Editing a minibinder against a cupin

The target is a cupin, a member of a family built on a small β-barrel, and the sequence used here may be just one domain of the protein.

Target sequence: MILSFAQMEETPMPQFKGGEKTTFAKMYTDAHNRIMRSRLEPGASIGLHTHEGNSEAVYILSGTGKALYDGGEERLQPGDCHYCPEGHSHSIVNDGTEDLVFFAVVPQHN

Starting binder, a helical design of 66 residues: SKYYYYYKYLLDLFNRARDKLKKSGEYEKIKKVYKKVLKKLKKDEEISENEYLNMKFILEGILGLQ

In silico complex, binder last:
């Protein structure tokens, strides 16, 4: 099957997971995966959260930002793949001046 | 019905998120998507697991729930 993100509408998620401003997402979720193309406006963030029973891979398509990961901080740029394994915590922050756009997959661990 | 609990849970989440959504200016957009999901649940229409799980994830995330 093809997930056409171009044909999806963004859903706004203000203060998502306790973050700042609004995350905009296009998503498909089933029993096994959540598959997303998401956008953080300048200054927006996805709040710090822990992955339990799943993990997350975040591939940066455009813009720059940072990930808070297990008490540390990592820069994000296009072409980077930020990985949060099960049992770890992270947040995604757009501290830049343009949109931070990324593709993400959250596989469920049975 | 097996979808009754889905309906009750989403209704609770949406009601709890209402003020935050209104303050953000995103209430009408979320409400539109949410009502499409509720309409299927009310009419005993088969809802795809994806539609329910998307709305649950969105509303729980806005509320800061895991």

The site spans the target's strand residues T11 to P14, the following loop through K17, and nearby strand residues including M27 to D30 and R34. It offers nonpolar side chains for packing and backbone groups for hydrogen bonding. All structures and binding effects described here are inferred by computation, not observed in experiments. Each design is made from, and compared with, the best so far, called the incumbent.

1. The edits are N to Q at position 54 and G to S at position 61. In helix 3, N54 hydrogen-bonds to target M27 and T29, while G61 shares a backbone hydrogen bond with target K17. The pair is predicted to be damaging. Binder S61 keeps its bond, but Q54 only packs against target M27, suggesting that the longer amide misses its partners.

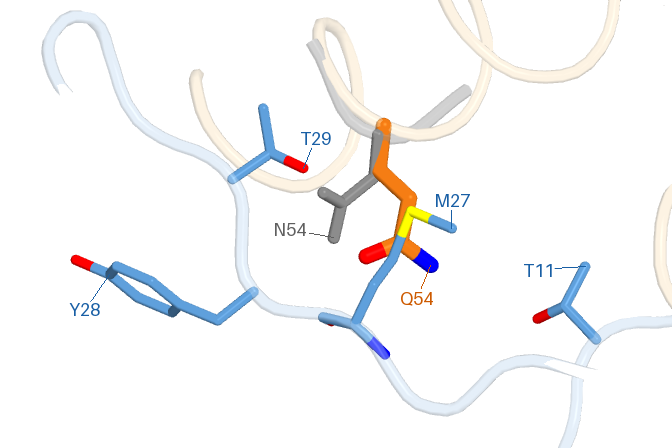
N to Q at position 54 near target T11, M27, Y28 and T29, with the old side chain gray, the new one orange and target residues blue. Only one of the repeated predictions is pictured each time, with dashes for its possible hydrogen bonds; the discussion ignores those that don't recur across predictions.

2. E to F at position 26 and N to Y at position 50 replace residues resting on target P12 and Y28, respectively. The predicted effect is severely damaging. No reliable binding arrangement emerges, so contacts cannot explain why.

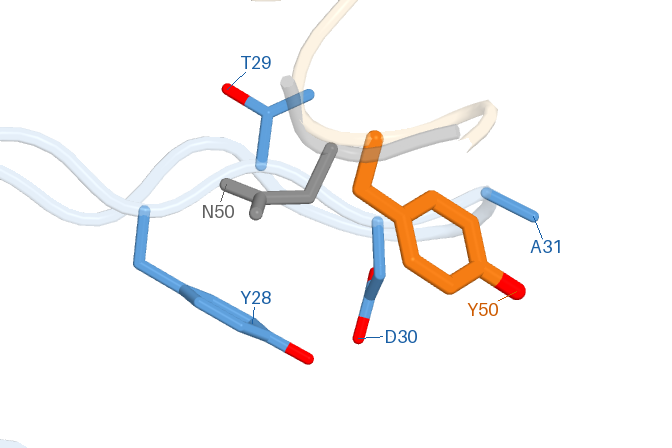
N to Y at position 50, with target Y28, T29, D30 and A31.

3. Next come L to F at position 21, in helix 1 against target P14, and I to T at position 30, in helix 2 against target P12. Together they are predicted to be advantageous, and both enter the incumbent. Binder F21 reaches both prolines, T30 only grazes target P12, and binder N50 gains a hydrogen bond to the backbone of target T29. Aromatic rings often pack well on proline, a plausible reason, though neither edit is tested alone.

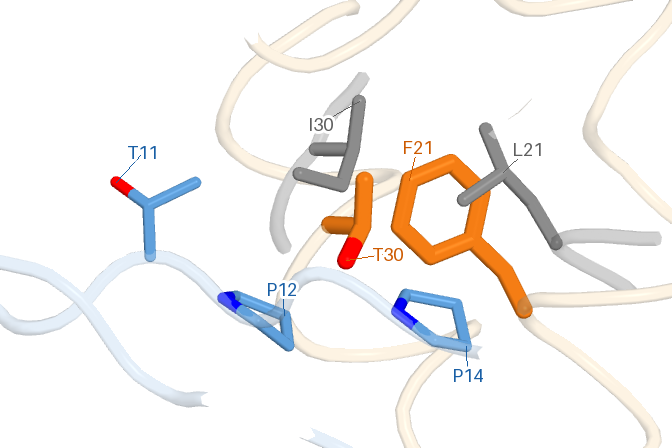
L to F at position 21 and I to T at position 30, with target T11, P12 and P14.

4. This design has E to Y at position 26, which now touches target P12 and F24, and I to T at position 58, which touches target T11, M13 and M27. It is predicted to be advantageous, so both edits carry forward. Binder Y26 keeps the same partners, and its ring may suit them better than a charged group. Binder T58 retains only target M13. Elsewhere, binder E49 and L53 meet target D30, and binder N54 recovers a bond to the target T29 backbone lost in design 3. Binder F57 leaves target F16 and M27 and rests on T29.

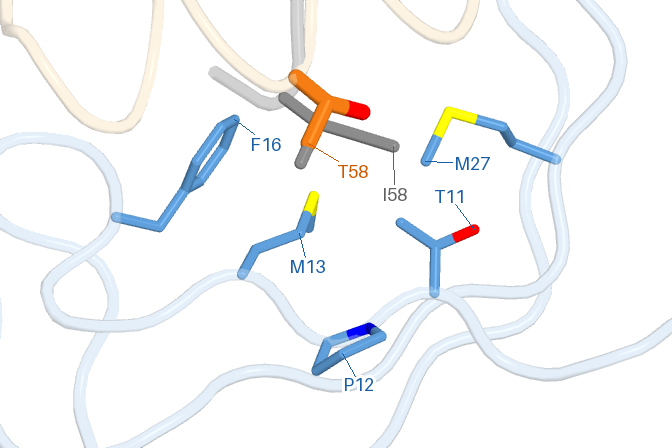
I to T at position 58, with target T11, P12, M13, F16 and M27.

5. N to S at position 50 accompanies I to V at position 62. The asparagine contacts target Y28 and T29, and the isoleucine lies on target M13 and P14. The combination is predicted to be strongly damaging. Both new residues keep those partners, but the binder shifts, and its K20, F21 and S24 lose their packing on target Q15 and P14. The shorter valine may seat the binder differently.

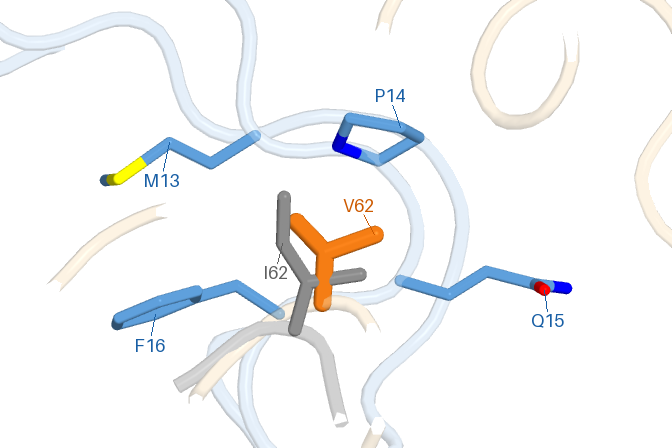
I to V at position 62, with target M13, P14, Q15 and F16.

6. The edits are E to N at position 49, beside target D30, and G to F at position 61, bonded to the backbone of target K17. They are predicted to be very damaging. Binder N49 merely brushes target T29. Binder F61 packs against target F16, K17 and R34 but loses the backbone bond, which the added packing may not repay.

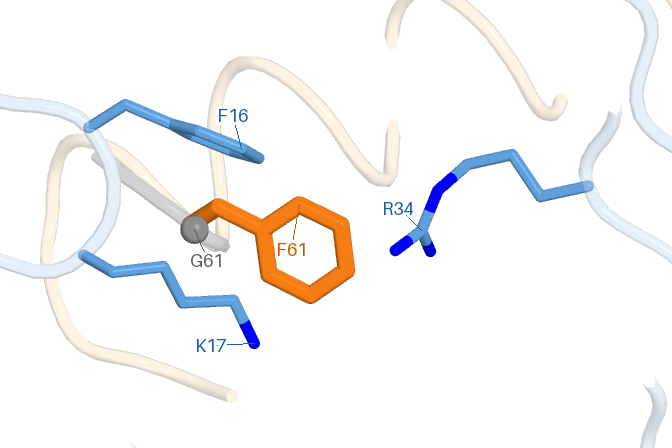
G to F at position 61, with target F16, K17 and R34.

7. S to Q at position 24 alters a contact with target P14, and L to W at position 53 alters contacts with target T29 and D30. The prediction is a heavily damaging change. Binder Q24 finds no lasting partner, W53 keeps only target T29, and the binder moves, loosening its packing on the target prolines. Either larger side chain could be a poor fit.

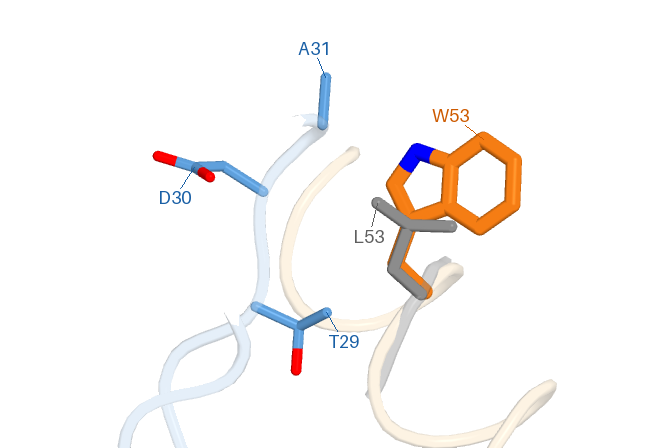
L to W at position 53, with target T29, D30 and A31.

8. F to S at position 21, on target P14, joins L to F at position 53, on target T29 and D30. This is predicted to be severely damaging. The binder cannot be placed with confidence, so blaming the lost ring at 21 or the added bulk at 53 is conjecture.

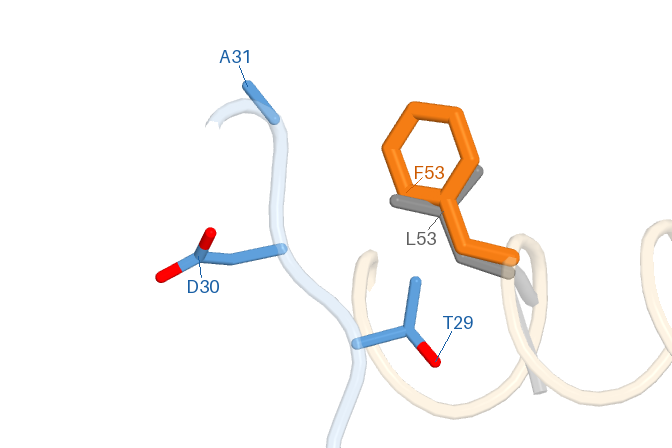
L to F at position 53, with target T29, D30 and A31.

9. L to Y at position 53 comes with I to T at position 62. The leucine covers target T29 and D30, the isoleucine target M13 and P14. The predicted result is highly damaging. There is no dependable complex to inspect, though threonine would bring a hydroxyl to a nonpolar patch.

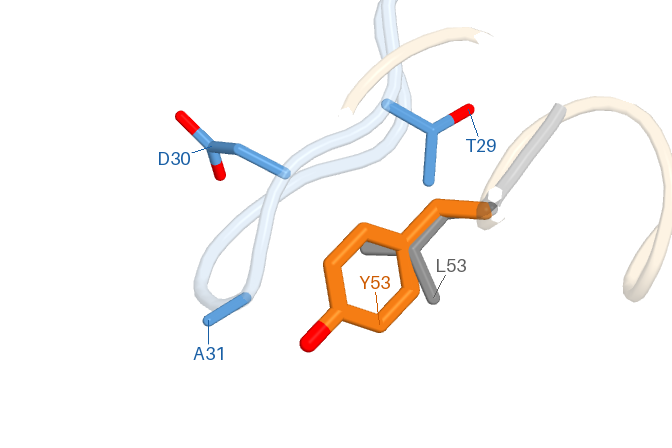
L to Y at position 53, with target T29, D30 and A31.

10. T to I at position 30 restores the starting residue where threonine grazes target P12, while I to V at position 62 shortens the side chain on target M13 and P14. These edits are predicted to be strongly damaging. Binder I30 makes no stable contact and V62 keeps its partners, but the binder shifts and sheds the same helix 1 contacts as in design 5. That recurrence casts suspicion on valine.

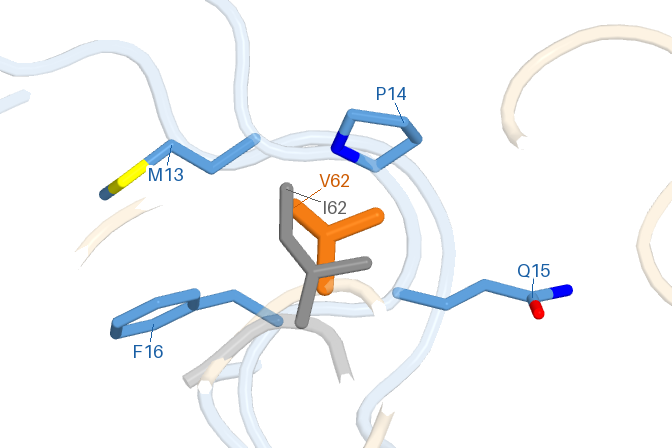
I to V at position 62, with target M13, P14, Q15 and F16.

11. The same sites, near target P12 and on target M13 and P14, receive T to Y at position 30 and I to M at position 62. The change is predicted to be damaging. Both keep their contacts, but binder E49 leaves target D30 and binder F57 leaves target T29. Altered shape may disturb the seating of helix 3.

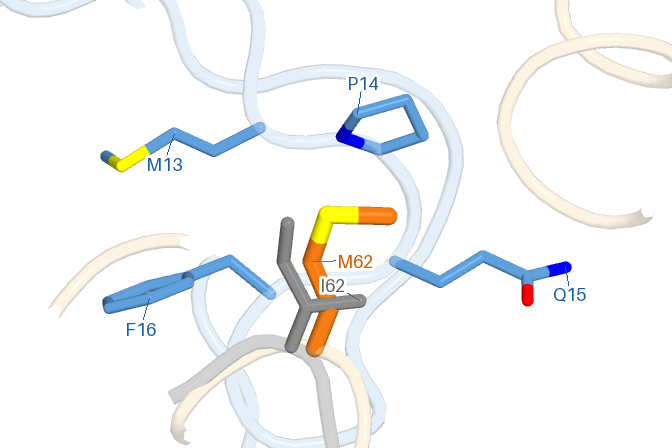
I to M at position 62, with target M13, P14, Q15 and F16.

12. K to Y at position 20 and F to W at position 57 replace residues touching target Q15 and T29, respectively. A very damaging effect is predicted. Binder Y20 has no consistent partner, W57 meets target R34, and the displaced binder loses packing on target P12 and P14. That loss may explain the result.

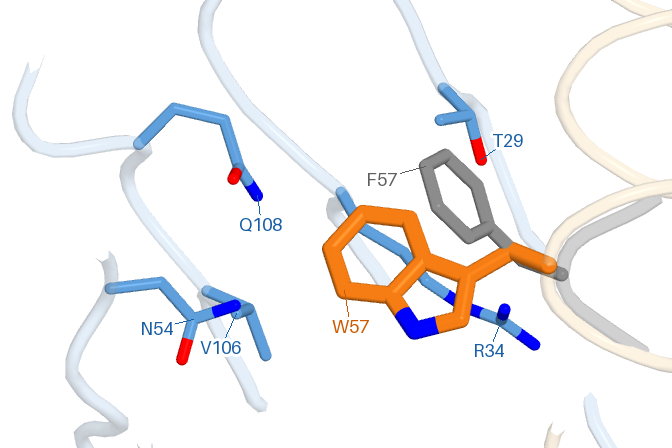
F to W at position 57, with target T29, R34, N54, V106 and Q108.

13. This design combines T to F at position 30, lightly touching target P12, with N to L at position 50, which lies on target Y28 and bonds to the T29 backbone. It is predicted to be severely damaging. Binder F30 reaches target T11, and binder L50 stays on target Y28. Leucine's side chain cannot hydrogen-bond, a likely part of the cost.

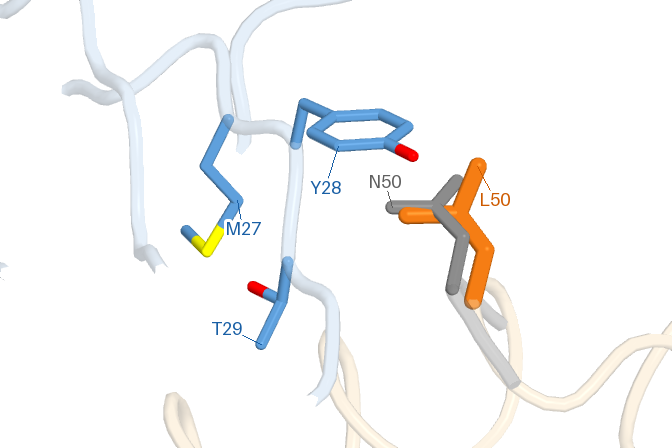
N to L at position 50, with target M27, Y28 and T29.

14. In helix 1, the edits are K to Y at position 20, which rests on target Q15, and K to G at position 23, which only skims it. Together they are predicted to be highly damaging. Neither new residue holds a contact, and the binder shifts, losing proline packing. Glycine may weaken the helix, although Y20 also accompanies a shift in design 12.

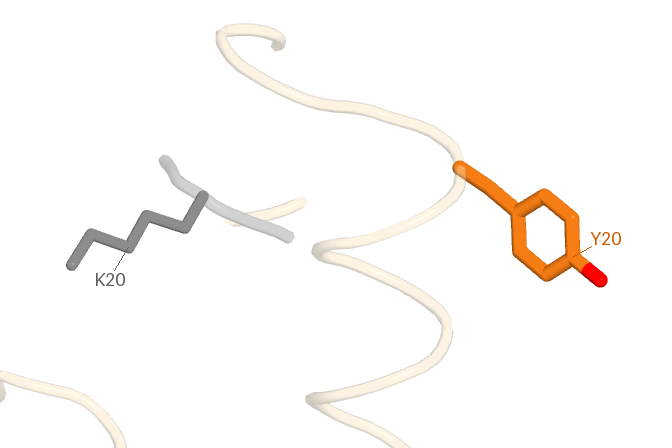
K to Y at position 20, with the old binder overlaid on the new pose and no target residue near enough to draw.

15. S to Q at position 24, against target P14, is paired with F to E at position 57, against target T29. The predicted outcome is strongly damaging. No trustworthy placement is found to explain it, though a charge near the target's nonpolar residues could be costly.

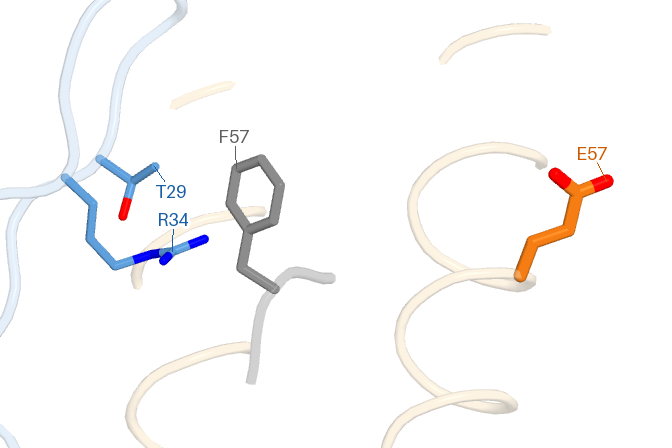
F to E at position 57, overlaid on the earlier design's pose, with target T29 and R34.

16. F to W at position 57, on target T29, accompanies I to V at position 62, on target M13 and P14. The pair is predicted to be very damaging. Binder W57 spreads across target M13, F16, M27, R34 and M36, and binder V62 keeps its partners. Yet the binder shifts and helix 1 loses its packing on target P14 and Q15, which apparently outweighs the new contacts.

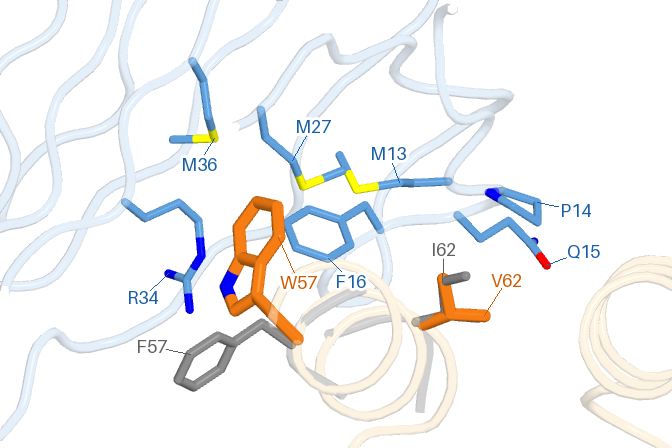
F to W at position 57 and I to V at position 62, with target M13, P14, Q15, F16, M27, R34 and M36.

Design 4 is the best overall, carrying F21, Y26, T30 and T58. Together these edits are predicted to be highly advantageous over the start, and the interface is modelled with confidence.

Final sequence: SKYYYYYKYLLDLFNRARDKFKKSGYYEKTKKVYKKVLKKLKKDEEISENEYLNMKFTLEGILGLQ

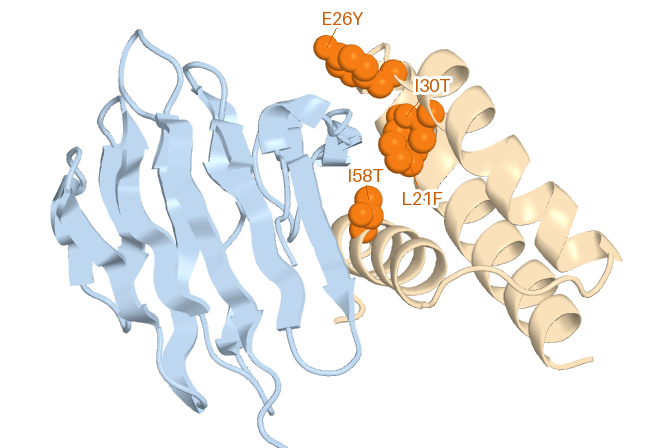
The whole final complex, with the target pale blue, the binder pale orange and side chains that differ from the start as orange spheres.

For this target, the predictions favor aromatic binder residues at positions 21 and 26, covering target P14, P12 and F24, with binder K20 and S24 alongside on target Q15 and P14. On helix 3, they favor asparagines at 50 and 54 for bonding to the target backbone, and glycine at 61 beside target K17. Moderate-sized side chains complete the binder's packing: L53, F57, I62 and the smaller T58, with T30 at the margin.

The predictions argue against aromatics at 53 or 61, tryptophan or glutamate at 57, tyrosine at 20, glutamine at 24 and shorter side chains at 62. Because the edits come in pairs, each preference is an inference. Above all, the predictions disfavor new contacts gained at the expense of proline packing or backbone hydrogen bonds.